# Nanobody swaps against a Mycoplasma leachii PARCEL domain protein

The site on this PARCEL domain protein from Mycoplasma leachii posed a mixed chemical problem. Made mostly of loops, it placed aromatic rings and methionines beside polar groups, with acidic and basic side chains close together. A binder had to cover the greasy parts without burying polar groups that lacked partners.

Target sequence, possibly one domain of the protein: MFYSAKSFNQNISSWNISNVVNMSAMFFEAEKFNQPIDNWNVSKVTDMDFLFDGAITFNQNINDWKTDSLTDLTYTFRSAISFNQPLNKWDVSKVKSMDGMFTEATSFNQDISSWNTSNV

Starting nanobody (VHH): QVQLVESGGGLVQAGGSLRLSCVVSGSISDLYVMGWYRQAPGKQRELVAAINSGGATRYVDSVKGRFTISKDNAKKTVYLQMNSLKPEDTADYFCNLILMEPIVEEVWGQGTQVTVSS

Here is the predicted structure of the unmutated complex.
């Protein structure tokens, strides 16, 4: 049971990801996951592609993540149908791809007009 | 200590097939994500396909229908079957493992080169 990503919804707020450079696909198809992770140190992360792809219940506020190193947001919230939290504080100035980032993210309705997308 | 060793790369004609293997040594958590990434000369490294511990799979659109990621738990091996290869698939291919544990870690292989000739 614990081995199924579809059923995973453990509180992991205490987990340490401070050495992680690549978060690609960590919660893909994690259909039940909706635990707070706002306190995670993501400052070294460059890749968040597919991170919440198909995470259909996820709706935690992650606006305070320090995304200074981020370069890839391809499909990050694809089919994340419940996600509707602010992302305006994210630093996306180094991001090179946002292809499909919000495809089928049908609840998302947040103002991201402040984003510097000059490197996309 | 966990290590990933890739094999199966090489030179192949367009339209051909290759199967990449990634052998995992060491103890791994029950919850993980493994993926195949590629990096062409002058390009960013990109995820090509991912498989999680539950067996769900994901592909980038450019390879969907042509590439298949799978795993053999008994052999601790993840595969990438690459069919209908195109010159744009030419890249270094890397296996990656994200261990979903209280201290999250990622592990990379050293890579295997795939060259698709026209």
């Amino acid at each position: 049971m614990f081995y199924s990503a579809k059923s995973f919804n453990q509180n992991i707020s205490s987990w340490n990801i401070s050495n992680v450079v690549n978060m690609s696909a960590m919660f893909f198809e994690a259909e039940k996951f909706n635990q707070p992770i706002d306190n995670w140190n993501v400052s070294k992360v460059t890749d968040m592609d597919f991170l919440f792809d198909g995470a259909i219940t996820f709706n935690q506020n992650i606006n305070d993540w320090k995304t200074d190193s981020l370069t890839d947001l391809t499909y990050t919230f694809r089919s994340a149908i419940s996600f509707n939290q602010p992302l305006n504080k994210w630093d996306v100035s180094k991001v090179k791809s946002m292809d499909g980032m919000f495809t089928e993210a049908t609840s998302f309705n947040q103002d991201i007009s402040s984003w510097n997308t000059s490197n996309v | 200590q966990v290590q990933l060793v890739e094999s199966g790369g090489g030179l192949v004609q367009a339209g051909g097939s290759l199967r990449l293997s990634c052998v995992v040594s060491g103890s791994i958590s029950d919850l993980y994500v493994m993926g195949w990434y590629r990096q062409a000369p002058g390009k960013q490294r990109e995820l090509v396909a991912a498989i999680n511990s539950g067996g769900a799979t994901r592909y980038v659109d450019s390879v969907k229908g042509r590439f298949t990621i799978s795993k053999d738990n008994a052999k601790k091996t993840v595969y990438l079957q690459m069919n209908s290869l195109k010159p744009e698939d030419t890249a270094d291919y890397f296996c990656n493992l994200i261990l979903m544990e209280p201290i999250v870690e990622e592990v990379w292989g050293q890579g295997t080169q795939v060259t698709v000739s026209s």

All structures were computed rather than measured, and each binding change reflects how a structure prediction model scored the variant's interface. Numbering is sequential along each chain, not by an antibody scheme. Each swap was made in the nanobody and compared with the parent, the best design up to that point.

## 1. M100F

M100F was predicted to weaken binding greatly. In the parent, this CDR3 methionine lay against target W15, M26 and F27, whereas the variant could not be placed reliably. Both side chains are hydrophobic, so the rigid ring probably failed to fit a space that a flexible chain could follow.

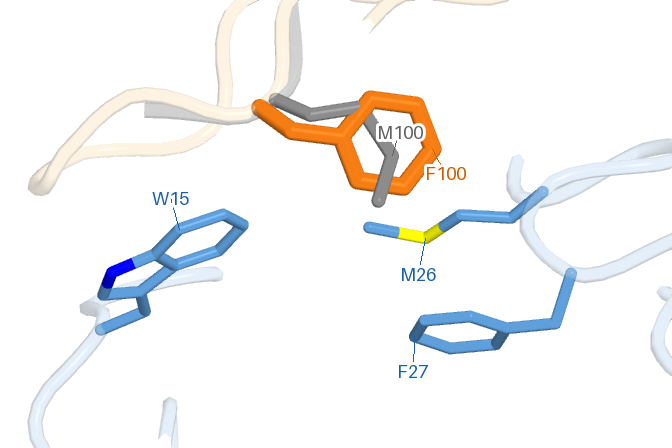
M100F beside target W15, M26 and F27, with the old side chain in gray, the new one in orange and target residues in blue. Throughout, dashed lines are the polar contacts of just the one model drawn; a bond that most other predictions lack is treated as absent in the text.

## 2. R58F

With R58F, predicted binding was sharply reduced. The CDR2 arginine had touched target F28 and F50 and formed salt bridges with target E29 and D53, despite the like charge of target R78 nearby. The variant had no dependable binding orientation. A ring might suit the aromatic neighbors, but it could not pair with the acids.

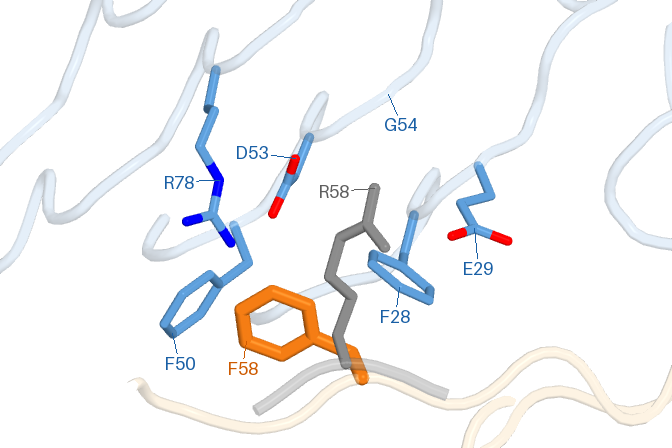
R58F among target F28, E29, F50, D53 and R78.

## 3. V104W

The V104W variant was predicted to bind worse. The CDR3 valine had contacted target W15, I17 and V20, while its backbone hydrogen-bonded to that of target N16. Tryptophan kept only V20 and added target M26. Nanobody I98, M100 and P102 each lost a contact too, suggesting that the bulky indole displaced the loop.

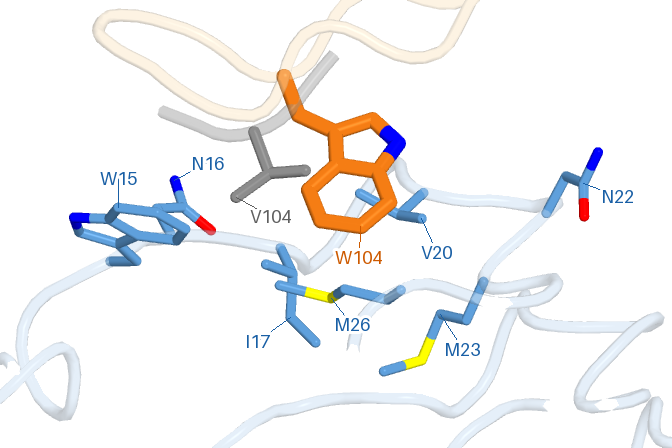
V104W near target W15, N16, I17, V20 and M26.

## 4. N52F

N52F was far inferior by the score. The CDR2 asparagine had sat against target A5 and F28, and the swap left the complex without a trustworthy arrangement. Phenylalanine may have been too large for this spot, or the polar amide may have been needed.

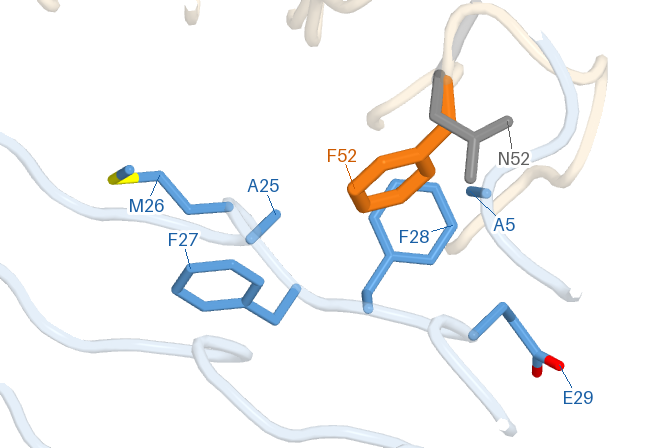
N52F laid onto the parent's pose, near target A5 and F28.

## 5. G54L

Predicted binding was reduced by G54L. The CDR2 glycine had only grazed target Y3, whereas leucine reached target Y3, S4 and A5. These added contacts did not explain the decline. Glycine permits backbone angles that leucine disfavors, so the loop may have been strained.

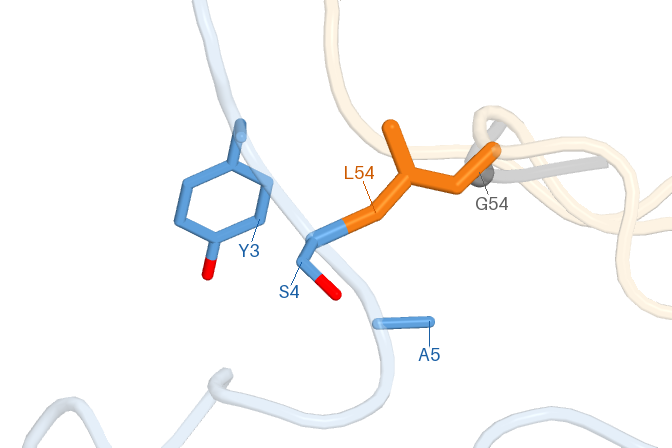
G54L beside target Y3, S4 and A5.

## 6. V33I

V33I left predicted binding essentially unchanged, and the parent was retained. Both residues at this CDR1 position rested on target A25, M26 and F28. The hydrophobic patch apparently had room for one more carbon but offered nothing for it.

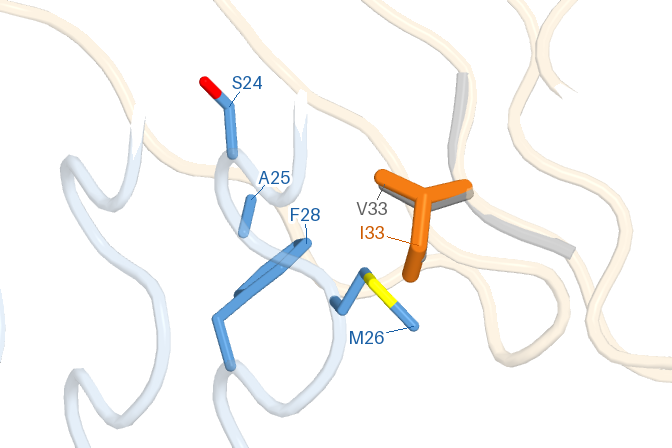
V33I against target A25, M26 and F28.

## 7. I51E

The I51E variant scored about level with the parent and was not kept. Old and new side chains in CDR2 both had only marginal contact with target F28, which probably explained why the charge was tolerated. Nanobody V60 lost its contact with target F50 at no evident cost.

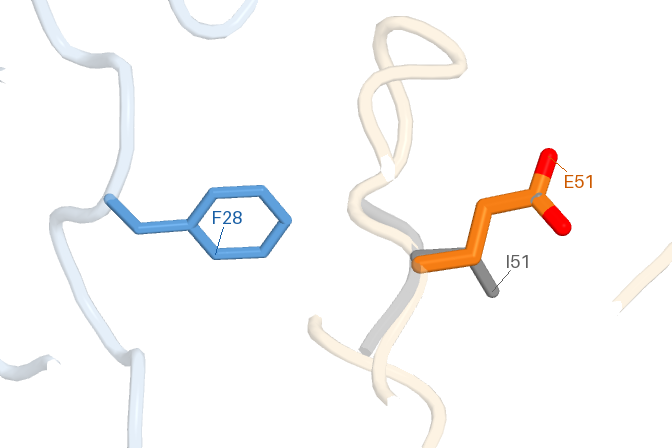
I51E near target F28.

## 8. R58E

R58E was predicted to bind much worse, and no credible complex emerged. The swap put a negative charge where arginine had paired with target E29 and D53. Repulsion from those acids probably outweighed any attraction to target R78.

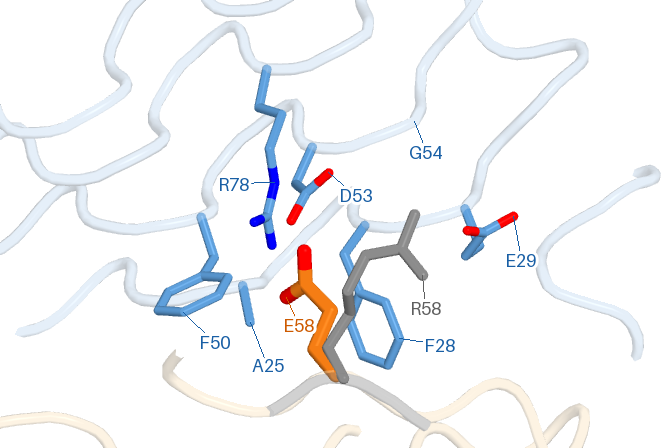
R58E laid onto the parent's pose, among target E29, D53 and R78.

## 9. M100R

Predicted binding fell steeply with M100R, and the nanobody's placement became uncertain. Arginine is flexible, like methionine, but would bring a charge into the hydrophobic cluster of target W15, M26 and F27. Together with M100F, this suggested a need for both flexibility and nonpolar character.

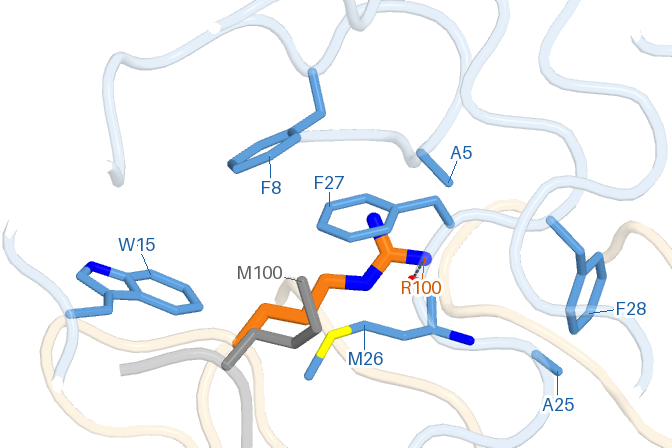
M100R near target W15, M26 and F27.

## 10. A56N

A56N made no appreciable difference to predicted binding and was set aside. The CDR2 alanine had touched target F28 and E29. Asparagine kept both and reached target K6, but its amide gained no hydrogen bond to the target, which may be why the extra reach did little.

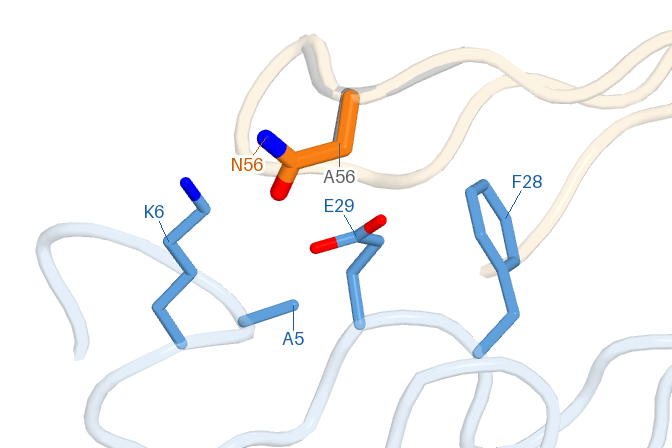
A56N beside target K6, F28 and E29.

## 11. R58Y

R58Y was far inferior to the parent by the score, with no reliable fit on the target. Tyrosine can donate a hydrogen bond, but its neutral hydroxyl was apparently no substitute for the arginine's salt bridges to target E29 and D53.

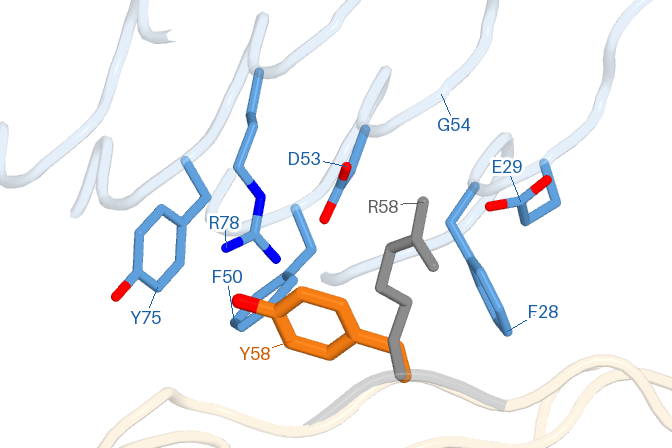
R58Y laid onto the parent's pose, among target F28, E29, F50 and D53.

## 12. S53Y

S53Y was predicted to strengthen binding, and this variant became the parent. The CDR2 serine had scarcely reached target Y3, while tyrosine lay against target Y3, S4 and A5. The broad ring probably extended the interface usefully. G54L had reached the same residues and scored worse, so the position supplying the contact seemed to matter.

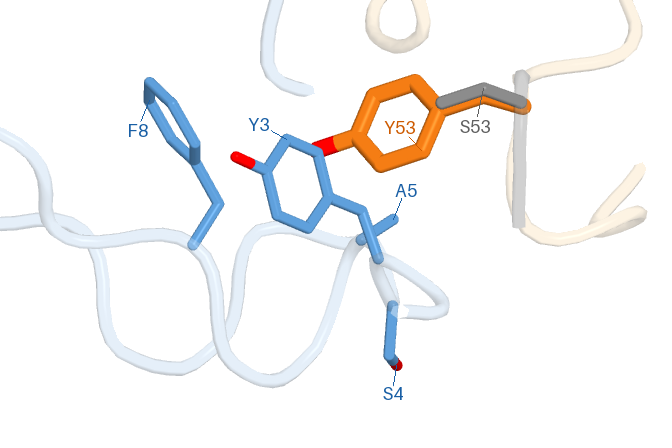
S53Y beside target Y3, S4 and A5.

## 13. N52F

Made this time alongside Y53, N52F was again predicted to weaken binding severely. In this parent, the asparagine both touched target F28 and hydrogen-bonded to its backbone. Phenylalanine cannot make that bond, and the variant could not be positioned with confidence. Both attempts pointed toward a small polar residue here.

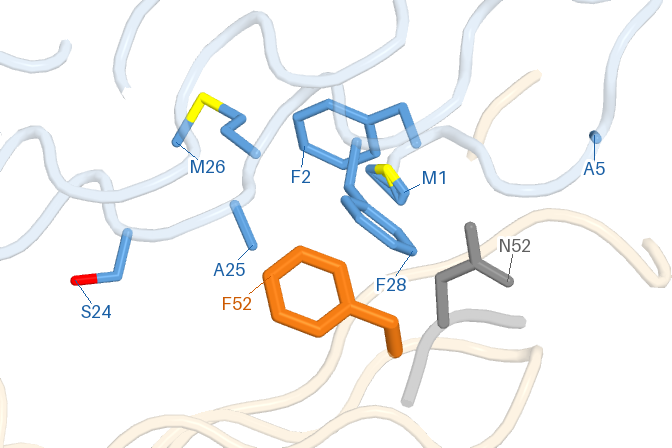
N52F near target A5, M26 and F28.

## 14. R58K

The R58K variant was predicted to bind worse. Lysine kept the salt bridges to target E29 and D53 and the contacts with target F28 and F50, so no lost contact accounted for the drop. Its smaller penalty than with phenylalanine, tyrosine or glutamate suggested that positive charge mattered most. Arginine's flat guanidinium may additionally offer better hydrogen-bond geometry.

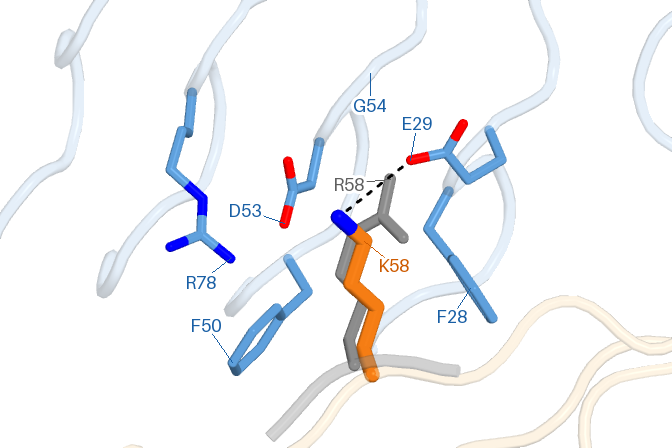
R58K among target F28, E29, F50, D53 and R78.

## 15. E101R

Predicted binding was improved by E101R, which joined S53Y in the parent. Both side chains at this CDR3 position only brushed target W15. Elsewhere, nanobody E106 traded a hydrogen bond with the side chain of target N22 for one with its backbone, and nanobody V104 lost contact with target M26. The gain had no clear direct cause, although the charge reversal may have adjusted the loop.

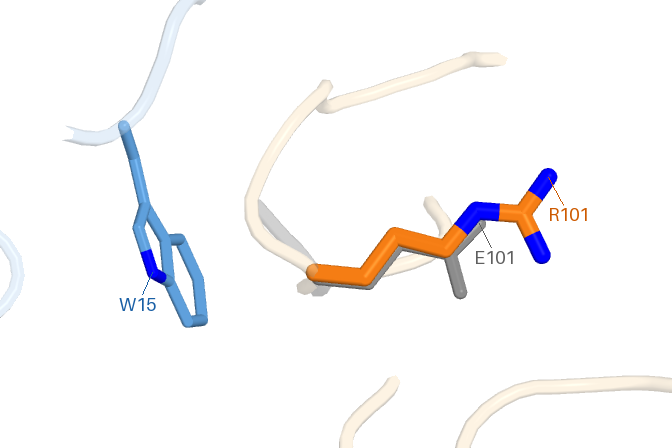
E101R near target W15.

## 16. L31I

With L31I, predicted binding was about the same, so leucine stayed. This CDR1 residue had contacted target Y3 and F8, and isoleucine kept only F8. Its contact with Y3 therefore seemed dispensable.

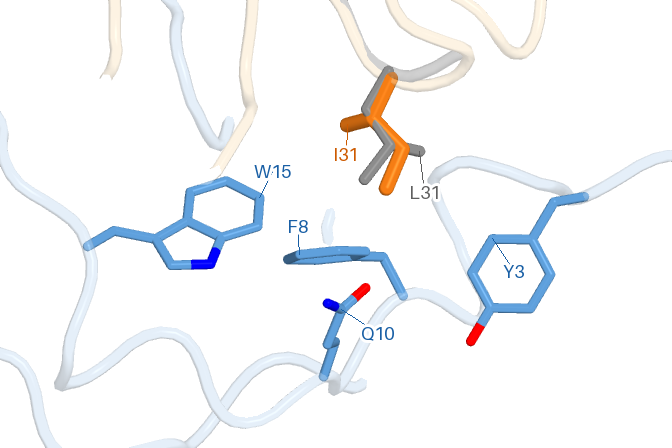
L31I near target Y3 and F8.

## 17. P102L

P102L scored much like the parent and was not carried forward. Leucine preserved the CDR3 proline's contact with target W15 and its backbone hydrogen bond to target N16, while adding target S14. The loop apparently did not need proline's rigidity to hold this pairing.

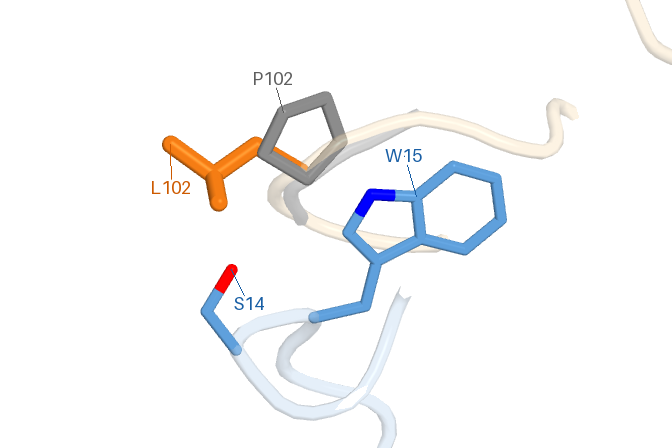
P102L beside target S14 and W15.

## 18. A50L

A50L was predicted to weaken binding. In this parent, the CDR2 alanine lay just at the edge of contact with target A25 and F28. Leucine reached target F50, but nanobody V33 lost target M26 and F28, and nanobody R58 sat less closely against target D53. The larger side chain probably wedged the surfaces apart.

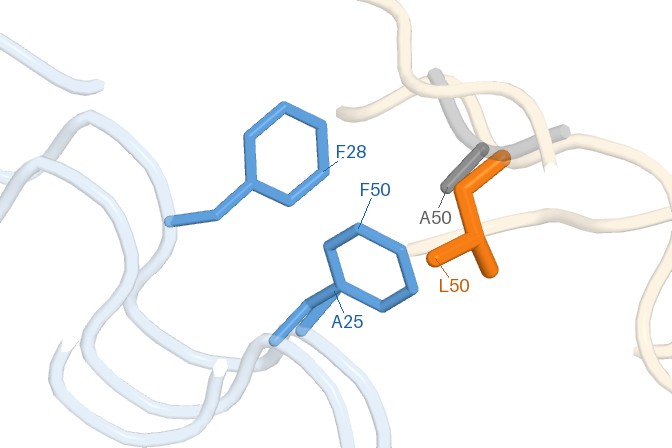
A50L near target A25, F28 and F50.

## 19. E106D

E106D was superior by the score and was kept. The CDR3 glutamate had touched target N22 and hydrogen-bonded to its backbone. Aspartate retained both interactions, added contact with target V20 and bonded to the backbone of target V21. The shorter chain probably held its carboxylate more favorably against this loop. Nanobody R58 lost close packing with target D53 but kept the salt bridge.

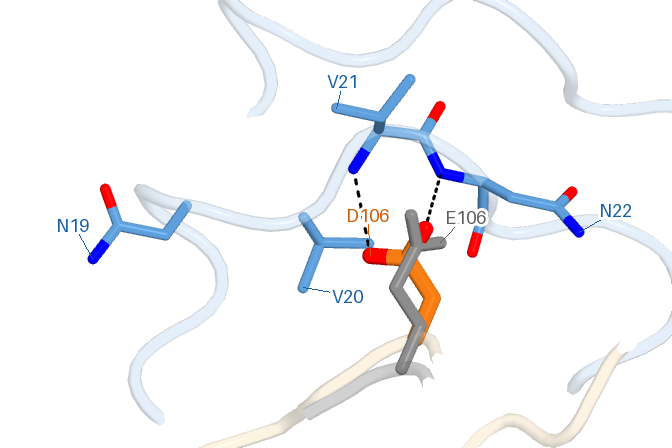
E106D beside target V20, V21 and N22.

## The resulting design

The best design carried S53Y/E101R/E106D. It was predicted to bind far better than the starting nanobody, with a confidently modelled interface.

Final sequence: QVQLVESGGGLVQAGGSLRLSCVVSGSISDLYVMGWYRQAPGKQRELVAAINYGGATRYVDSVKGRFTISKDNAKKTVYLQMNSLKPEDTADYFCNLILMRPIVEDVWGQGTQVTVSS

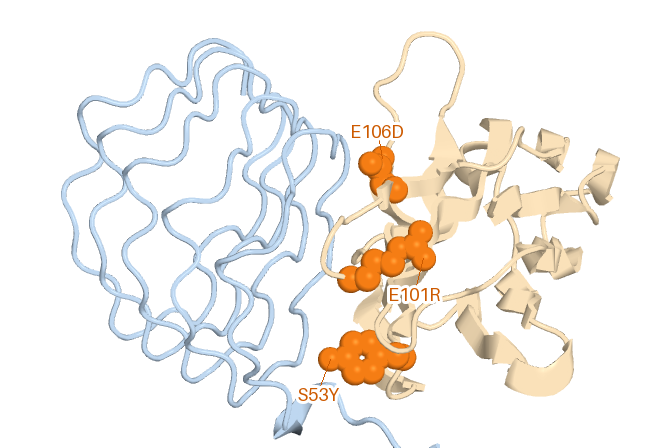
The whole final complex, with the target in pale blue, the nanobody in pale orange and side chains that differ from the start as orange spheres.

## What this target wants from a binder

The predictions favored three anchors on the nanobody: arginine at 58 to pair with target E29 and D53, flexible nonpolar methionine at 100 against target W15, M26 and F27, and compact asparagine at 52 beside target F28. They also favored valine at 104, with the backbones of positions 102 and 104 bonded to target N16.

Around this core, the predictions preferred tyrosine at 53 to cover target Y3 and A5, aspartate at 106 to engage the backbone of target V21 and N22, and arginine at 101 for less clear reasons. Positions 31, 33, 51, 56 and 102 tolerated the swaps tried. Framework residues, including Y37 at target N22 and L47 at target F50, also made contact but were not varied.

The predictions argued against added bulk at 50, 52, 54 and 104, a ring or positive charge at 100, and loss of the positive charge at 58, where even lysine fell short. Extra contact alone was a poor guide, especially when it came at the expense of neighboring interactions.